Design review of a nanobody against ribonuclease VapC

The nanobody covered a patch of ribonuclease VapC from Verrucomicrobiota where a largely nonpolar helical surface met a loop with exposed backbone groups and an aspartate. All structures and changes in binding described here were computed from predicted interfaces, and none was measured.

Target sequence: MKYLLDVNVLVAWGWADHAEHDRVARWIGGVRRKGGTVLLTSAVPQLGFVRVSVQRTGGQVSPEAAGRVLAGMLRSLAGGHEFLPDDQEASQWPEWCQSAARTTDAHLIALAKAHGAELATLDQGIPGACVIP

Starting nanobody: QVQLQESGGGLVQAGGSLRLSCAVSGITVKSADMYWYRQAPGKQRELVAIINGFDVTIYADSAKGRFTISRDNTKNTVYLQMDNLKPEDTAVYYCNAAGGGSKYWGQGTQVTVSS

Residues were numbered sequentially along each chain, without an antibody numbering scheme. At the start, the binder's CDR2 lay mainly across the helices, while CDR1 and CDR3 met the target loop at Ala16 and Asp17. Each round made substitutions in the parent sequence, the best binder design up to that point.

Round 1. Asp33Ile with Ala98Val was predicted to bind far worse. Binder Asp33 in CDR1 had hydrogen-bonded to the backbone of target Ala16, and Ala98 in CDR3 had rested against target Asp17. The variant could not be placed reliably. Isoleucine cannot make that bond and valine needs more room, so either could have been responsible.

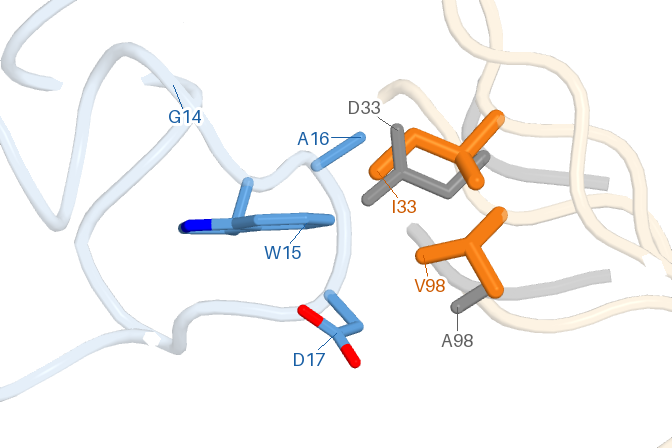
Asp33Ile and Ala98Val beside target Trp15, Ala16 and Asp17, with old side chains in gray, new ones in orange and target residues in blue. Each close-up shows one of several predicted models, with close polar atoms joined by dashes; the text follows the consensus of the predictions, so the two can differ.

Round 2. Val56Leu was expected to hurt greatly. This CDR2 valine had sat against target Arg68 and Val69, and with leucine no dependable binding arrangement emerged. Both side chains are nonpolar, which suggested that length and branching mattered against this helix.

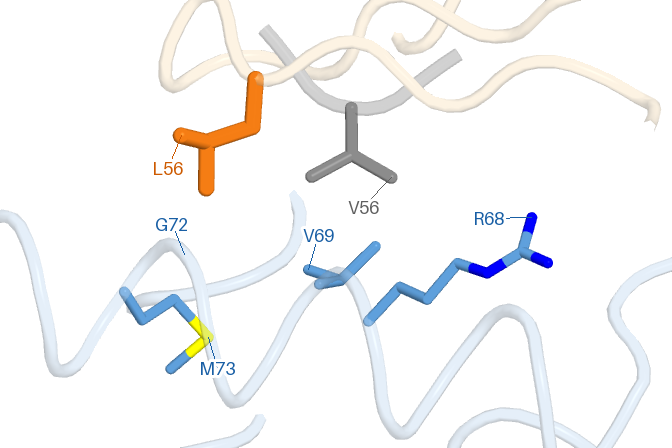
Val56Leu beside target Arg68, Val69, Gly72 and Met73.

Round 3. With Asp33Met, the modelled interface deteriorated sharply. Methionine removed a negative charge near target Asp17 and lay against that residue and Trp15, but gave up the bond to the Ala16 backbone. Binder Asn52 also lost its bond to target Gly14 and its contact with Val69, although binder Ile58 reached target Trp15. The aspartate's hydrogen bond apparently outweighed the cost of neighboring like charges.

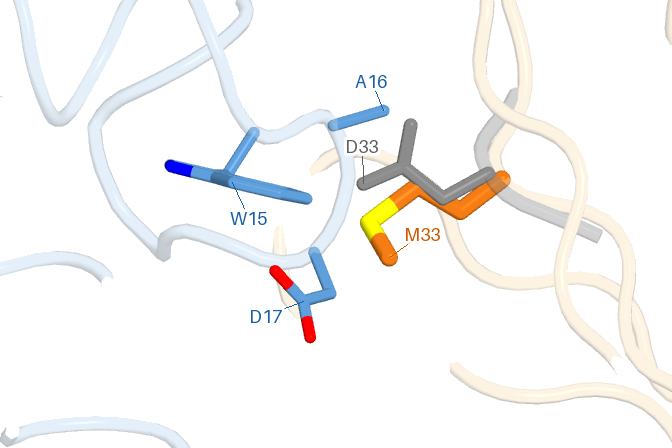
Asp33Met with target Trp15, Ala16 and Asp17.

Round 4. Asp33Gly, Phe54Glu and Gly99Pro together were expected to give a much weaker binder. Phe54 in CDR2 had nestled among target Trp13, Gly14, Gly72, Met73 and Ser76, while Gly99 in CDR3 had only grazed target Ala16. No reliable complex was obtained. A charge in a largely nonpolar pocket, loss of the Asp33 bond and a stiffer CDR3 were all plausible causes.

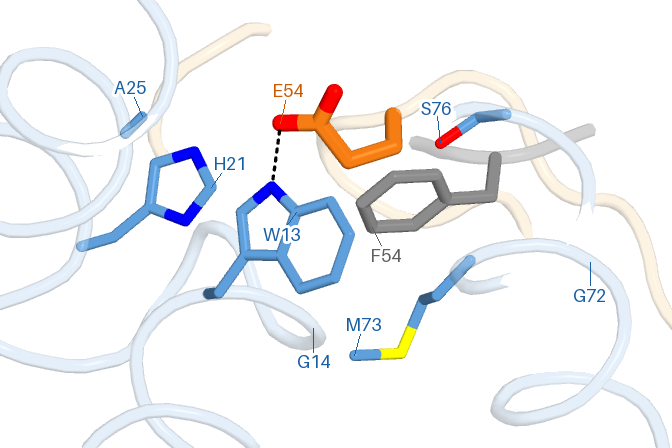
Phe54Glu among target Trp13, Gly14, Gly72, Met73 and Ser76.

Round 5. The variant with Ala32Val and Gly100Thr was predicted to bind worse. Position 32 in CDR1 stayed in marginal contact with target Ala16. In CDR3, where glycine had made little contact, threonine formed a backbone bond with target Ala16, touched Ala19 and hydrogen-bonded to Asp22. Binder Asn52, however, lost its hold on target Gly14 and Val69, so the local gains may have come with a poorer fit elsewhere.

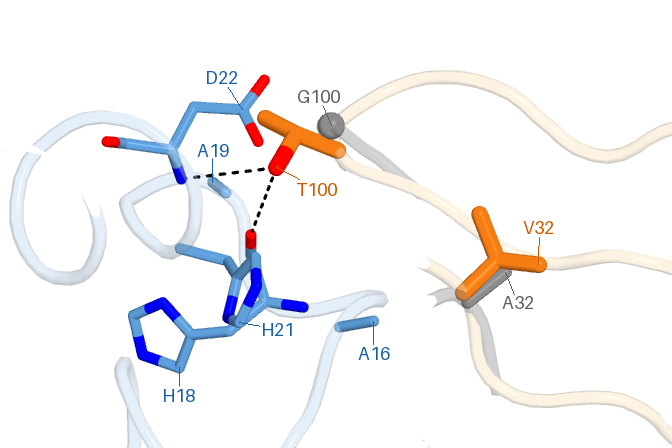
Gly100Thr and Ala32Val near target Ala16, Ala19 and Asp22.

Round 6. Ala98Gly was expected to help, and it entered the parent sequence. The alanine had pressed against target Asp17, whereas glycine only brushed Ala16 and Asp17. No new bond explained the gain. Removing the methyl group may have let this version of CDR3 settle more comfortably against the target loop.

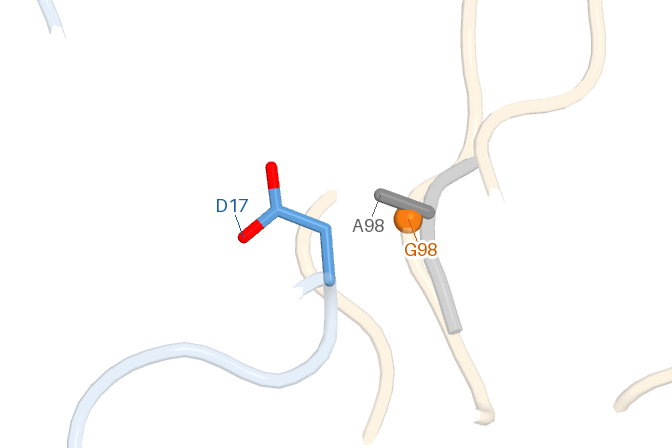
Ala98Gly beside target Asp17.

Round 7. Tyr35Glu, Phe54Val and Ile58Leu made the modelled interface deteriorate severely. In the parent sequence, Tyr35 had hydrogen-bonded to target Asp17, Phe54 had filled its pocket, and Ile58 had lain against target Val61 and Ala65. The variant's position was uncertain. Glutamate could have repelled Asp17 and valine could have underfilled the pocket, but the effects were not separable.

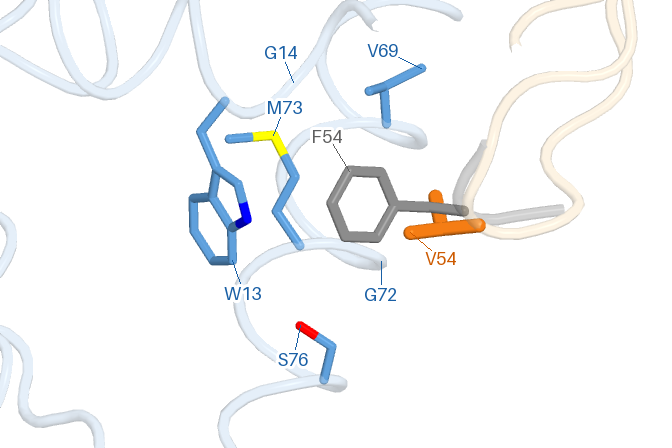
Phe54Val, laid onto the earlier design's pose, among target Trp13, Gly14, Gly72, Met73 and Ser76.

Round 8. Phe54Tyr was predicted to bind much worse. The substitution added only a hydroxyl to the ring lying between target Trp13, Gly14 and the helix bearing Met73, yet no trustworthy complex resulted. The pocket probably lacked either room or a hydrogen-bond partner for that group.

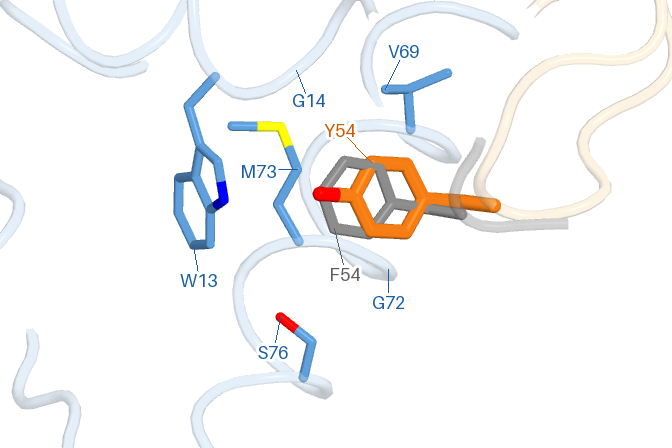
Phe54Tyr with target Trp13, Gly14, Val69 and Met73.

Round 9. Phe54Thr was expected to yield a far weaker binder. The ring had stretched from target Trp13 and Gly14 to Gly72, Met73 and Ser76, and without it the nanobody had no clear placement. Threonine was presumably too small and polar to cover that surface.

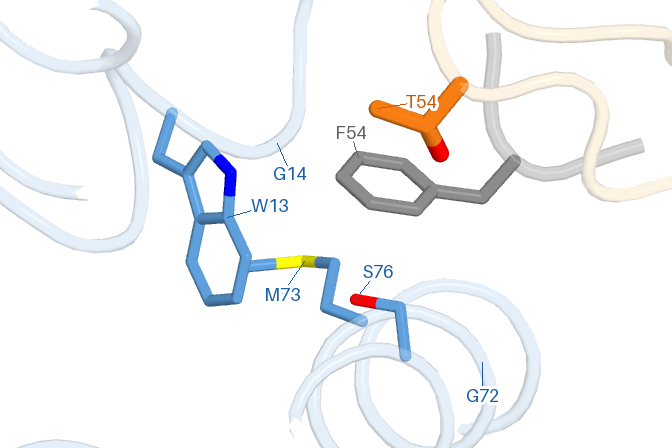
Phe54Thr among target Trp13, Gly14, Gly72, Met73 and Ser76.

Round 10. With Gly99Asn and Lys103Arg, the modelled interface improved, and both CDR3 substitutions were carried forward. Arginine kept lysine's salt bridge to target Asp17, and position 99 remained peripheral. Binder Gly101 gained a backbone bond with target His18, while binder Tyr35 lost its bond to target Asp17 and Ile58 its contact with target Val61. A better-seated CDR3 was a possible reason, though neither substitution was tested alone.

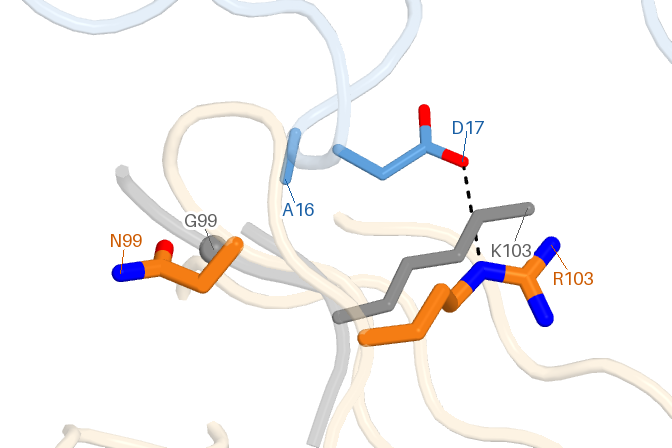
Lys103Arg and Gly99Asn near target Ala16 and Asp17.

Round 11. Thr57Glu with Gly100Ser was predicted to bind better, giving a new parent sequence. Position 57 in CDR2 held target Arg68 through its backbone both before and after. Serine kept glycine's backbone bond with target Ala16 and added a hydrogen bond to Asp22. Binder Asp33 and Tyr35 also gained bonds to target Asp17, the former to its backbone, and Asn52 met target Trp15. This richer polar network probably contributed, with the credit belonging to the pair.

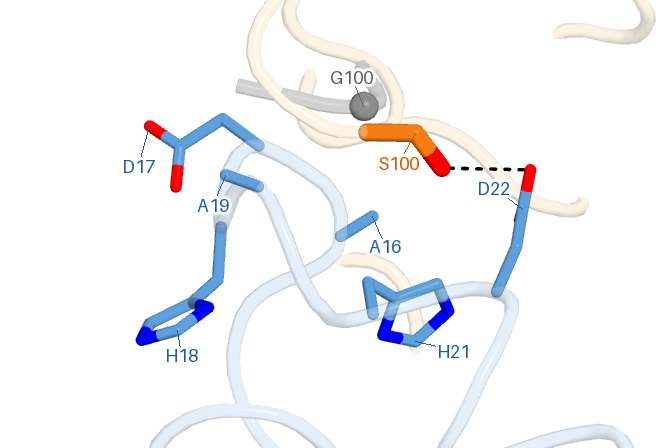
Gly100Ser beside target Ala16, Asp17 and Asp22.

Round 12. Phe54Leu was expected to hurt badly. Of the ring's partners, leucine retained only target Met73, and binder Asn52 came away from target Trp15 and Val69. Being nonpolar was apparently not enough in a pocket that seemed to suit a broad, flat ring.

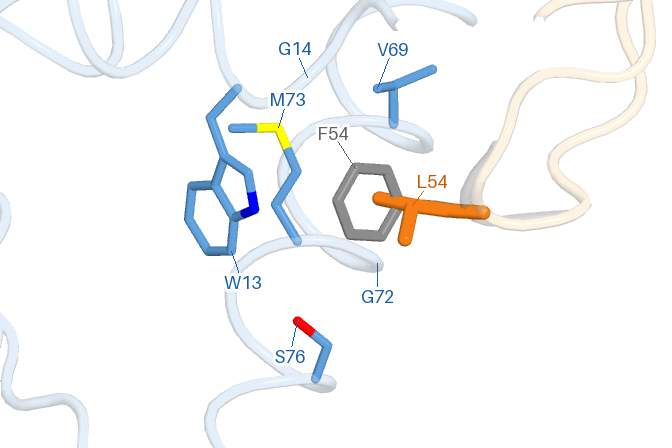
Phe54Leu with target Trp13, Gly14, Val69 and Met73.

Round 13. The combination of Asn52Thr, Gly98His and Asn99Lys was predicted to bind far worse. Threonine in CDR2 stayed against target Trp15 but lacked asparagine's bond to the Gly14 backbone. Histidine hydrogen-bonded to target Asp17 and lysine paired with target Asp22, where their predecessors had contributed little. Binder Arg103, however, lost its salt bridge to Asp17, perhaps displaced by the added bulk.

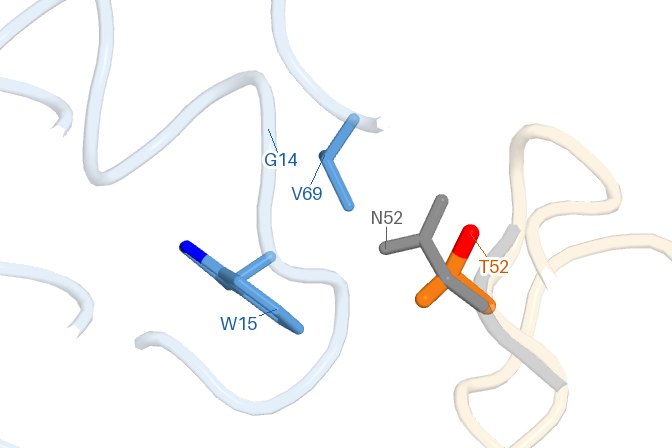
Asn52Thr beside target Gly14, Trp15 and Val69.

Round 14. Asn52Thr, Asn99Ala and Ser102Asn were expected to make a stronger binder, and all were kept. Threonine gave up the bond to target Gly14, and all three new residues only skimmed the target. Binder Gly101 gained a backbone bond with target Ala16 and Arg103 settled against target Asp17, while binder Asp33 and Tyr35 lost their bonds to Asp17. Closer CDR3 contact may have outweighed those losses. The result also pointed to the CDR3 substitutions as the likelier problem in round 13.

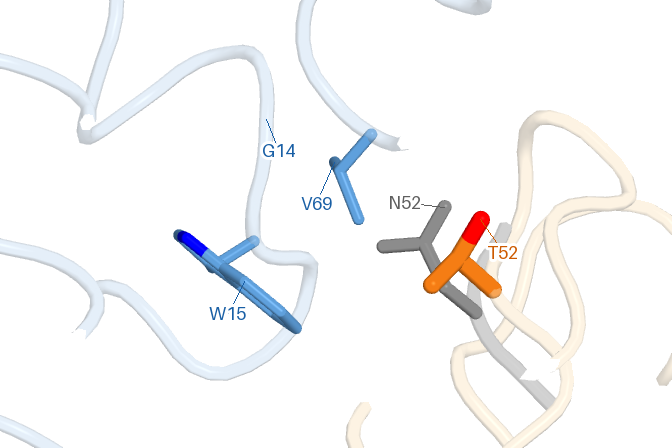
Asn52Thr with target Gly14, Trp15 and Val69.

Round 15. Gly101Arg caused a large deterioration in the modelled interface. Arginine reached target Ala19, but glycine's backbone bond with Ala16 disappeared and binder Arg103 no longer lay closely against target Asp17. A side chain here may have disturbed the path of CDR3.

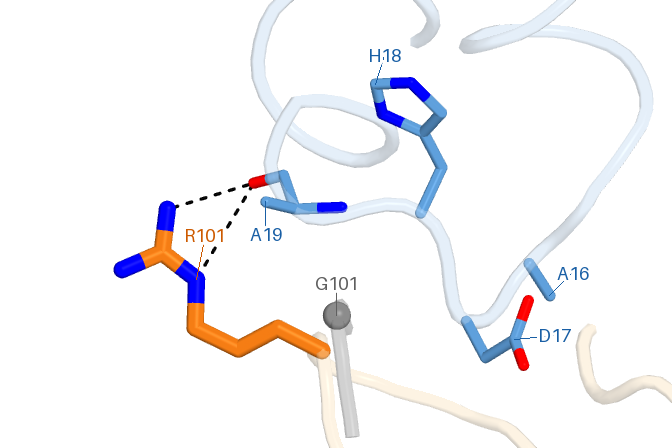
Gly101Arg near target Ala16, Asp17, His18 and Ala19.

Round 16. Phe54Met with Gly98His was expected to be a much weaker binder. A flexible chain replaced the ring beside target Trp13 and Met73, and a bulky residue replaced the glycine near target Asp17. The complex could not be modelled with confidence. Either substitution might have been enough, given the earlier rounds at these positions.

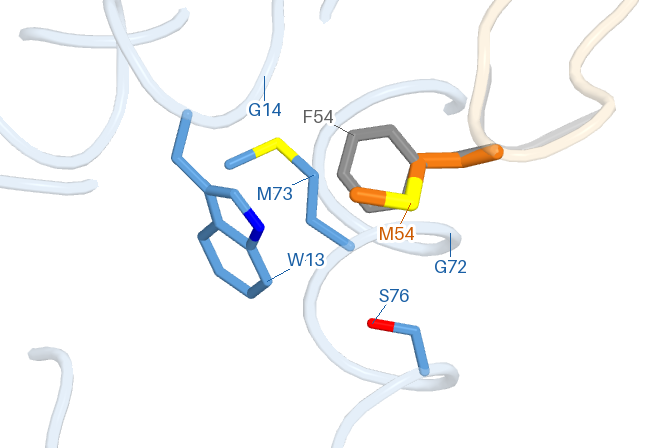
Phe54Met among target Trp13, Gly14, Gly72, Met73 and Ser76.

Round 17. Gly101Met was predicted to bind far worse. Methionine touched target Ala19 and made a backbone bond with Asp17 in place of Ala16, and binder Arg103 again lost its close fit against Asp17. A neutral side chain had now fared like a charged one, implicating bulk or the loss of glycine's backbone freedom.

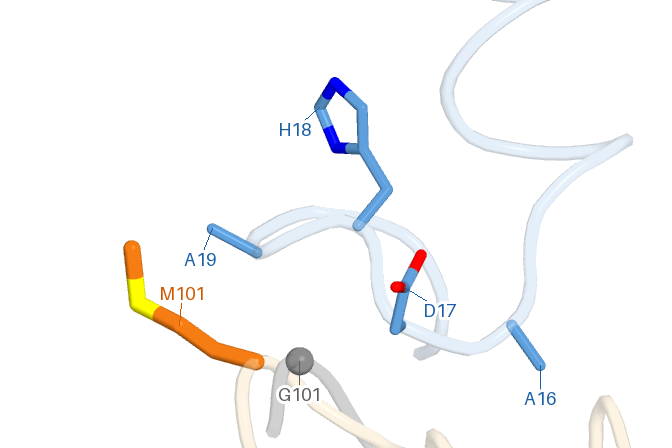
Gly101Met near target Ala16, Asp17, His18 and Ala19.

Round 18. Gly98Ala with Asn102Arg left predicted binding essentially unchanged, and the parent sequence was retained. Alanine made fuller contact with target Ala16 and Asp17 than glycine had, position 102 stayed peripheral, and binder Asp33 was no longer close to the charge of Asp17. The earlier preference for glycine may have depended on its neighbors, or the two substitutions may have offset each other.

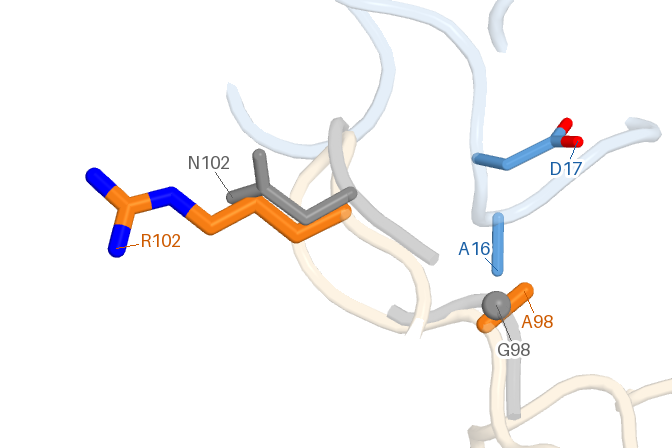
Gly98Ala and Asn102Arg beside target Ala16 and Asp17.

The best design came from round 14. It carried Asn52Thr, Thr57Glu, Ala98Gly, Gly99Ala, Gly100Ser, Ser102Asn and Lys103Arg, had a confidently modelled interface, and was predicted to bind far better than the starting nanobody.

Final nanobody: QVQLQESGGGLVQAGGSLRLSCAVSGITVKSADMYWYRQAPGKQRELVAIITGFDVEIYADSAKGRFTISRDNTKNTVYLQMDNLKPEDTAVYYCNAGASGNRYWGQGTQVTVSS

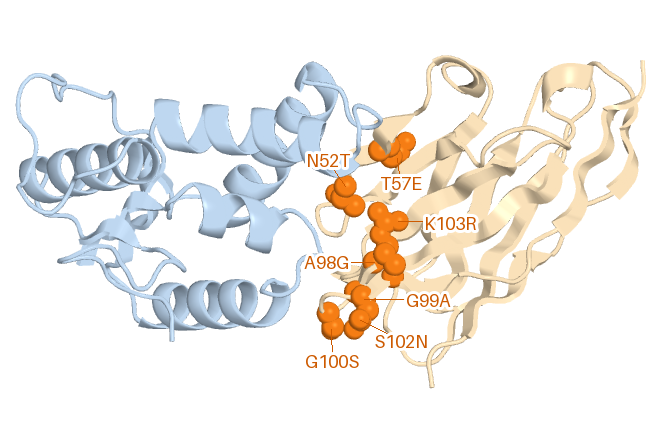
The whole final complex, with the target in pale blue, the binder in pale orange and side chains that differ from the start as orange spheres.

On the target's helical surface, the predictions favored closely fitted nonpolar side chains. Binder Phe54 was the clearest case, since tyrosine, threonine and leucine each caused a large predicted loss, as did leucine in place of Val56. Binder Ile58 against target Val61 and Ala65, framework Leu47 against target Gln60, and the backbone bond from position 57 to target Arg68 completed this side.

Along the target loop, the predictions favored backbone hydrogen bonds and a compact CDR3. Binder Asp33, Ser100 and Gly101 all held the backbone of target Ala16, while Ser100 bonded to target Asp22 and Arg103 formed a salt bridge with target Asp17. Small residues at binder positions 98 and 99 suited this arrangement, although most CDR3 gains came from combined substitutions. The predictions argued against replacing Phe54, lengthening Val56, making Asp33 nonpolar or adding bulky side chains at 98 or 101, even when these offered new contacts.